A long, partly exposed strip of hydrophobic side chains poses a problem of fit: a binder must cover the nonpolar surface while accommodating the charges and amides along its edges. Here that strip runs along the helices of a bacterial protein, RNA polymerase subunit sigma-24, and the binder is a 71-residue miniprotein with two helices.

Target sequence, which may be one domain of the protein: MDKEQLSELKYLKSEIEILKKQIEDITYTITTDSVKGSTPYFPYIESNFLITGVDYQGYDNKLNRLQGKLNRRVEELIDLVEETNDYINNIGDSLVRQIFTLRYINGLEWKQVAASIGGNNTADSVRMIHNRFLGNS

Starting binder: DDDDDKKKKKIRRMFRRLQRLQRRLQRLQRKIRKLIKNGKPGSKELRKYFKKAPKVLKEAIEVLEEILAII

Modelled complex:
């Protein structure tokens, strides 16, 4: 499980870095053209400046492609977070599952976890059950 | 252990911000598409949206990077 998550994390970080660079490139192009006042927007060519028509369709196509990449990266990140939640939901013992949900999904402290479960549970008892399930206490 | 609780709350806030940025970007792209269909060279509105859309994309990517740094 950790090996697969590590691979997904590395892939996602790499793809986000690539996307960030592509957005920086398009932002620079737009800013340069805006200095021309009321003239139509167009790509800027520095060595020999020519009056050209604005390629609005080409610009819109690039923005749509970058948005598509963003949406895919968001979906991949949501899936990574949901895989963590699926681990907790597949815990067979109901008490252990409640402890993990309250602790990691709801973000409660150990004494709050114990209070939410009730019965004779204490902060120490729920922590001990949690540690025993993980195999280190 | 308190760090895990703060981490999950922060991640939830960051996903909510990311969803708002995605919706804002979709609205900008629809406005750009409409202006392109009716396109007039030199439109002030088209230039405004062309400036905004990459900034929204950049903000969304920064939120994604922050979520990744936490997980």
């Amino acid at each position: 499980m950790d090996k697969e998550q590590l691979s997904e994390l590395k892939y996602l970080k790499s793809e986000i870095e690539i996307l960030k660079k592509q957005i920086e490139d398009i932002t620079y192009t737009i800013t340069t053209d805006s200095v021309k006042g009321s003239t139509p927007y167009f790509p800027y060519i520095e060595s020999n400046f020519l009056i050209t028509g604005v390629d609005y369709q080409g610009y819109d196509n690039k923005l749509n492609r970058l948005q598509g990449k963003l949406n895919r990266r968001v979906e991949e990140l949501i899936d990574l977070v949901e895989e963590t939640n699926d681990y907790i939901n597949n815990i067979g013992d109901s008490l252990v599952r409640q402890i993990f949900t309250l602790r990691y999904i709801n973000g409660l402290e150990w004494k709050q976890v114990a209070a939410s479960i009730g019965g004779n549970n204490t902060a120490d008892s729920v922590r001990m059950i949690h540690n025993r399930f993980l195999g280190n206490s | 252990d308190d760090d895990d609780d703060k981490k999950k709350k922060k991640i939830r806030r960051m996903f909510r911000r990311l969803q708002r940025l995605q919706r804002r970007l979709q609205r900008l792209q629809r406005k750009i598409r409409k202006l392109i269909k009716n396109g007039k060279p030199g439109s002030k509105e088209l230039r405004k949206y062309f400036k905004k859309a990459p900034k929204v994309l950049k903000e969304a990517i920064e939120v994604l990077e922050e979520i990744l740094a936490i997980i």

All structures and binding effects described here are model predictions, not experimental findings. Each step changes the parent, meaning the best binder so far, and is judged against it.

Step 1, K8R, leaves predicted affinity about the same, so the parent stays. Binder K8, in the first helix, rests against target I105, whereas arginine finds no steady partner. That contact appears to be worth little.

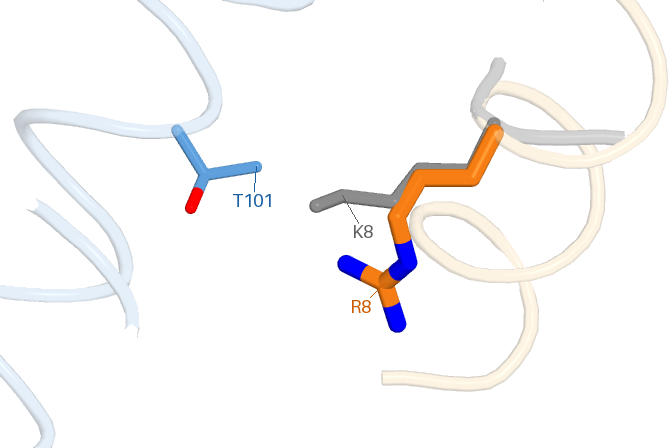
K8R near target T101, with the old binder laid onto the new pose, the old side chain gray, the new one orange and target residues blue. Throughout, dashed lines are the polar contacts of just the one model drawn; the discussion ignores those that don't recur across predictions.

In step 2, D5E ranks level with the parent and is not kept. Neither acid holds a contact with the target from this early turn of the first helix.

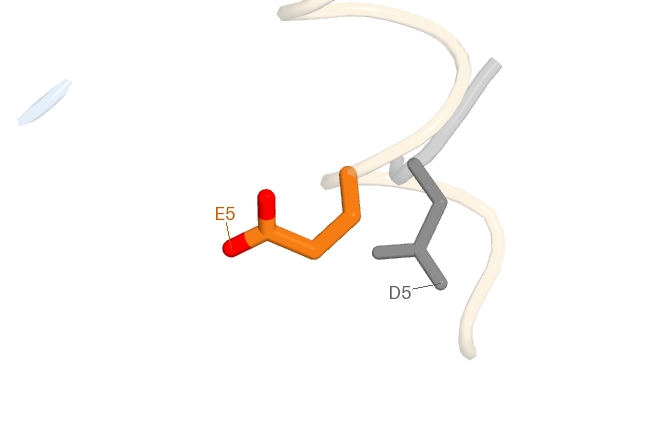
D5E, with no target residue close enough to draw.

Step 3 tries D1Y, which is predicted to be harmless but brings no gain and is dropped. The aspartate at the binder's tip has no lasting contact. The variant cannot be placed reliably, so what tyrosine touches is unknown.

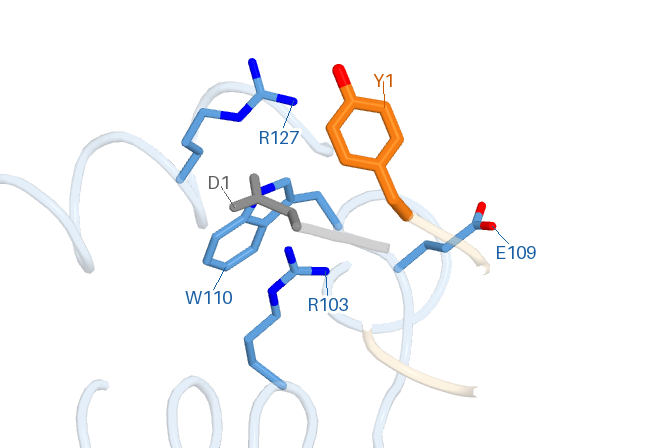
D1Y laid onto the parent's pose, near target R103, E109, W110 and R127.

Step 4, D1F/K51I, ties with the parent, and neither change is retained. Binder position 1 still has no steady partner. In the second helix, K51 only grazes target I30 and S34, and isoleucine only grazes I30. Hydrophobic side chains probably offer little where so little of them meets the target.

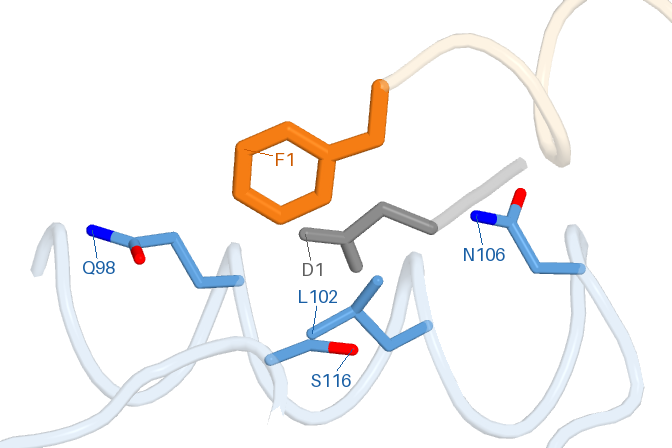
D1F near target Q98, L102, N106 and S116.

With E65Q in step 5, predicted affinity holds steady, and glutamate stays. A salt bridge to target K20 gives way to a hydrogen bond to target E17. The two may be of similar worth, or both may count for little.

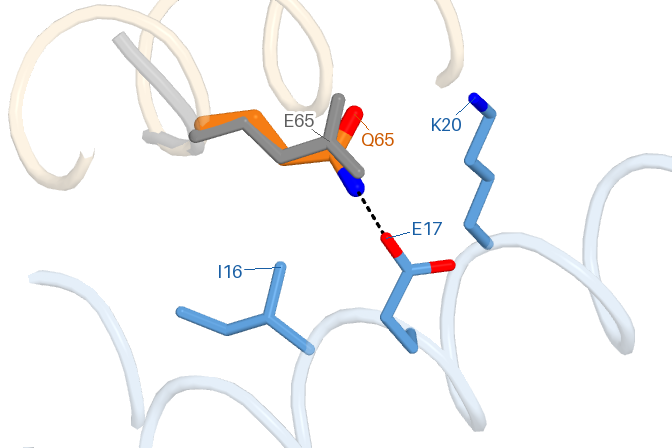
E65Q beside target I16, E17 and K20.

Step 6, D5R, ranks about the same and is set aside. Arginine, like both acids before it, makes no stable contact, suggesting that the target is indifferent to charge at binder position 5.

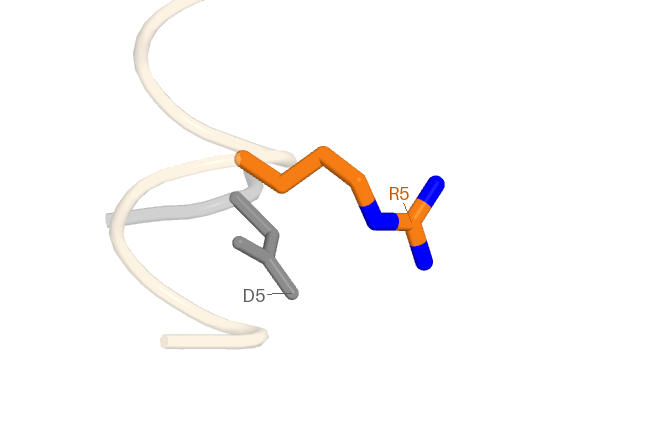
D5R, with no target residue within drawing distance.

Step 7 introduces S43G/L64M, and predicted affinity rises sharply. Both changes pass into the new parent. Binder L64, in the second helix, lies against target I16, V74 and L77. Methionine keeps these and adds target R73, while binder I61 gains target I16. A longer, flexible, unbranched chain plausibly settles better between the target helices. Binder position 43 has no steady contact before or after, but glycine could ease the turn of the loop. Neither change is tested alone, so the credit cannot be divided.

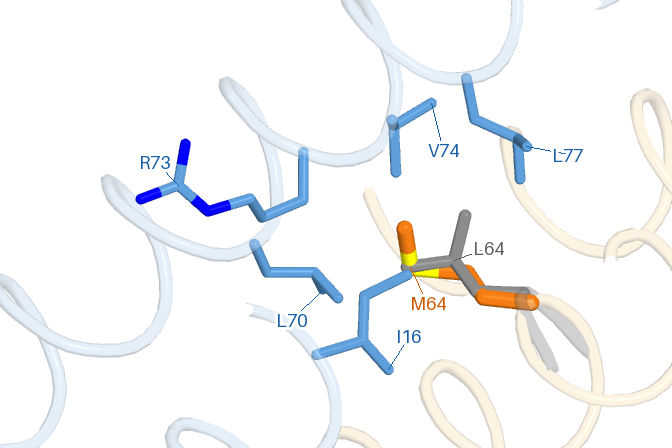
L64M among target I16, L70, R73, V74 and L77.

Step 8, K7H, is expected to reduce affinity and is rejected. The lysine reaches from the first helix to target N106, and histidine loses that contact, perhaps because it is shorter and stiffer.

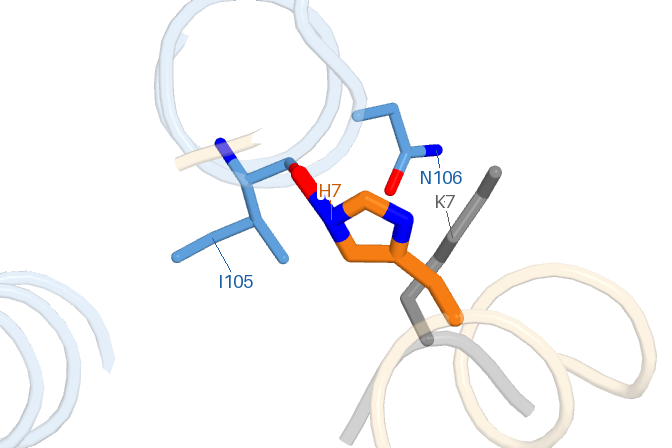
K7H near target I105 and N106.

In step 9, F15V/K58P ranks far lower and is discarded. In the parent, F15 covers target L77, I78 and V81, while K58 merely brushes target I23. The variant has no trustworthy bound model, so any explanation rests on general chemistry. Valine offers much less surface than phenylalanine, and proline, lacking a backbone NH, may break the second helix. Either or both could be responsible.

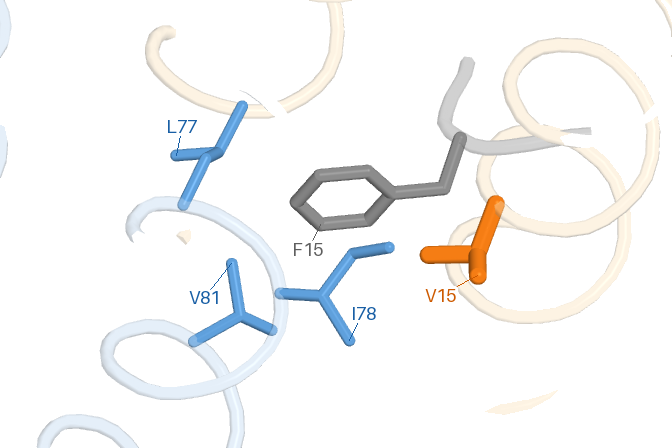
F15V with target L77, I78 and V81.

Step 10, P54I, is superior by the score and becomes the parent. Proline, within the second helix, touches target T27 and L63, whereas isoleucine meets target I26, T27 and I30. Other contacts form too, including binder K58 with target I23 and binder Q29 with target L63. The likely benefit is twofold: more hydrocarbon faces the target's isoleucines, and the helix regains a backbone hydrogen bond donor.

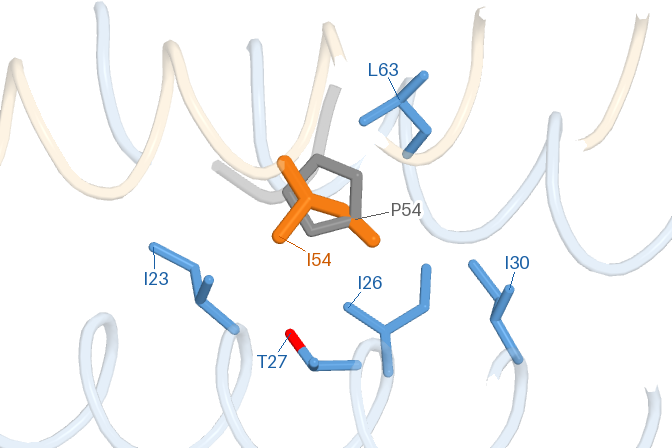
P54I among target I23, I26, T27, I30 and L63.

Step 11, Q29T, is neutral by the score, so glutamine remains. In the parent it leans on target L63 and Q67 from the first helix. Threonine still reaches L63 and hydrogen bonds to Q67, so either polar side chain seems adequate at this edge.

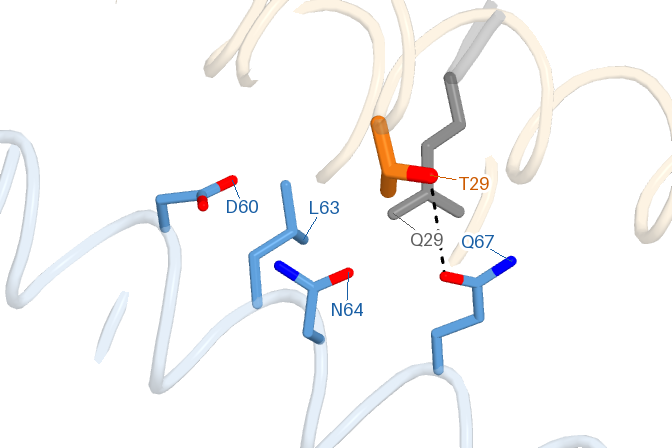
Q29T beside target D60, L63, N64 and Q67.

Step 12 brings L18Y, and predicted affinity falls steeply, so leucine stays. Binder L18, in the first helix, sits against target V74. Tyrosine keeps that contact, adds target L70 and hydrogen bonds to target N71, including its backbone. Elsewhere, however, binder F15 loses target V81 and binder I71 loses target L80. The local gains do not explain the result, though the larger ring may disturb the fit farther along.

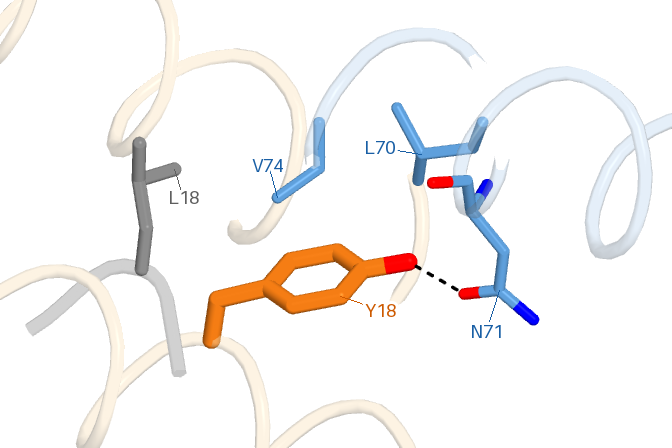
L18Y beside target L70, N71 and V74.

I32W, in step 13, is far inferior by the score and is not kept. Isoleucine, late in the first helix, lies against target D60, while tryptophan contacts target Y56 instead. Binder F50 loses that same tyrosine, and binder Q29 and L57 lose target L63 and L66, respectively. The bulky indole seems to displace existing packing.

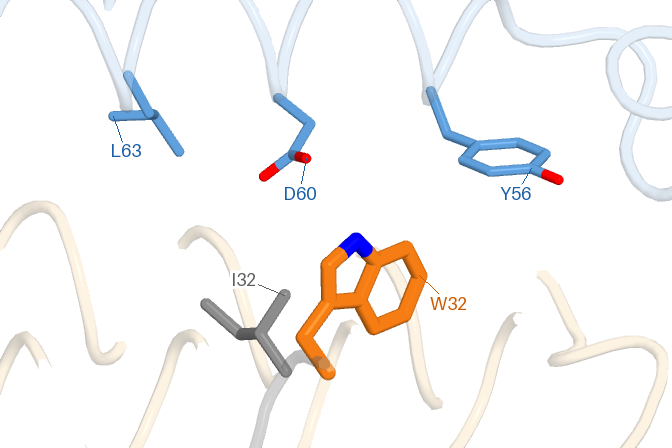
I32W with target Y56, D60 and L63.

Step 14, L25H/L46I, is predicted to be harmful, and the parent stands. Histidine retains the first-helix leucine's contact with target Q67, adds a hydrogen bond to it and reaches target L63. Binder position 46 touches target Y56 either way. Meanwhile binder A53 and L57 lose target L63 and L66, respectively. A polar ring may unsettle this nonpolar seam, but L46I could also contribute.

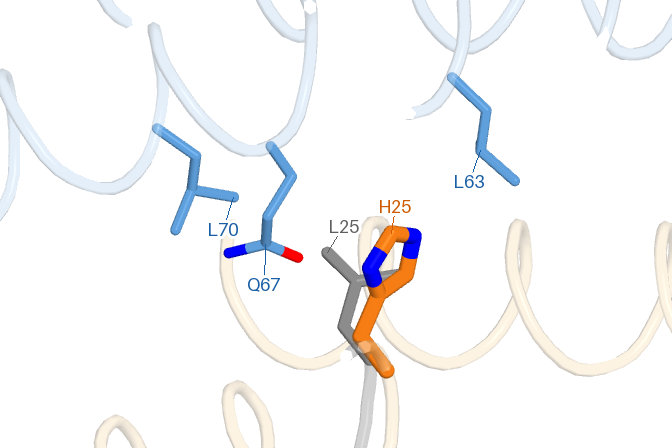
L25H beside target L63, Q67 and L70.

In step 15, F15Y ranks lower and is dropped. Phenylalanine spans target L77, I78 and V81, but tyrosine holds only I78. The sole difference is a hydroxyl, which presumably fits poorly or is costly to strip of water on this aliphatic patch.

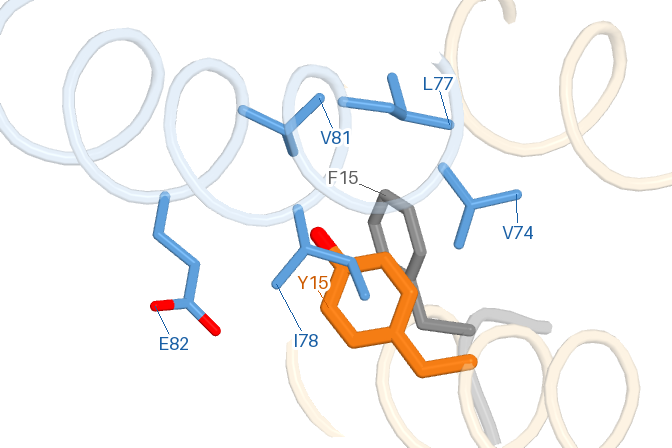
F15Y near target V74, L77, I78, V81 and E82.

Step 16, I71W, is expected to enhance affinity and is carried forward. The binder's terminal isoleucine touches target L9, L80 and V81. Tryptophan gives up L9 but spreads over target L80, V81, T84, N85 and I105, with a hydrogen bond to N85. The chain end apparently has room for an indole, whose broad face and NH suit a partly polar surface.

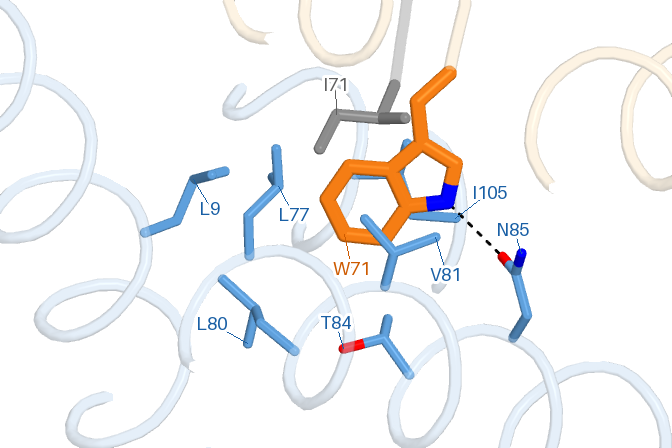
I71W among target L9, L80, V81, T84, N85 and I105.

With W71M in step 17, predicted affinity falls, so tryptophan stays. Methionine still reaches target V81, T84 and I105, but loses L80 and N85, hydrogen bond included. As with isoleucine, hydrophobicity alone seems unable to match the ring's breadth and polar group.

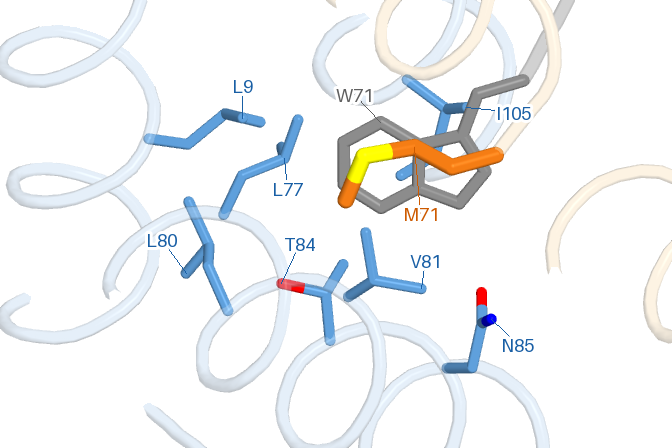
W71M among target L9, L80, V81, T84, N85 and I105.

Step 18, P41A/F50M, leaves the ranking essentially unchanged and is not adopted. In the binder's loop, alanine picks up target Y56, where proline had no steady contact. In the second helix, methionine preserves phenylalanine's contacts with target I30, Y56, Y59 and L63 and loses D60. It may be a fair substitute, although the two changes could offset each other.

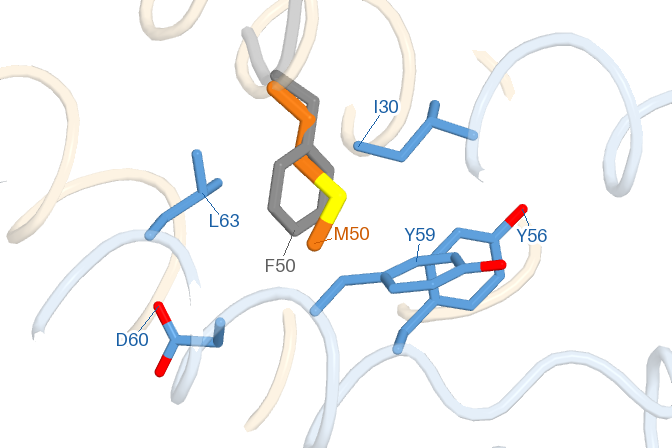
F50M among target I30, Y56, Y59, D60 and L63.

The best design overall carries S43G/P54I/L64M/I71W. It ranks far higher than the start, and its interface is predicted with confidence.

Final binder: DDDDDKKKKKIRRMFRRLQRLQRRLQRLQRKIRKLIKNGKPGGKELRKYFKKAIKVLKEAIEVMEEILAIW

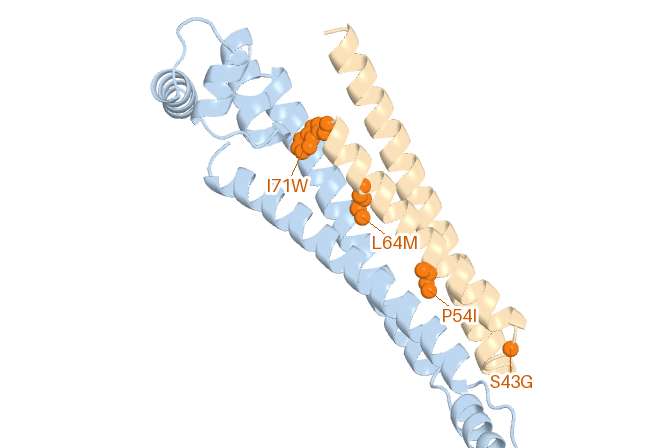
The final complex, with the target pale blue, the binder pale orange and side chains that differ from the start as orange spheres.

For this target, the predictions favor a continuous nonpolar face on the binder's second helix. F50, I54, L57, I61, M64 and L68 follow the seam between the target helices, with isoleucine preferred to proline at 54 and with M64 supported only together with G43. On the first helix, they favor phenylalanine at 15 and aliphatic side chains at 18 and 32, and probably at 25. Polar binder residues line the edges, where Q22 meets target N71 and R33 pairs with target D60, and lysine is preferred to histidine at 7. At binder position 71, tryptophan is the best residue tried, covering the patch around target V81 and bonding to N85.

The predictions argue against large rings at binder positions 18 and 32, a hydroxyl on the ring at 15, and proline within the second helix. The changes tried at 1, 5 and 8 gain nothing, and a new hydrogen bond offers no assurance of higher predicted affinity when the packing around it is disturbed.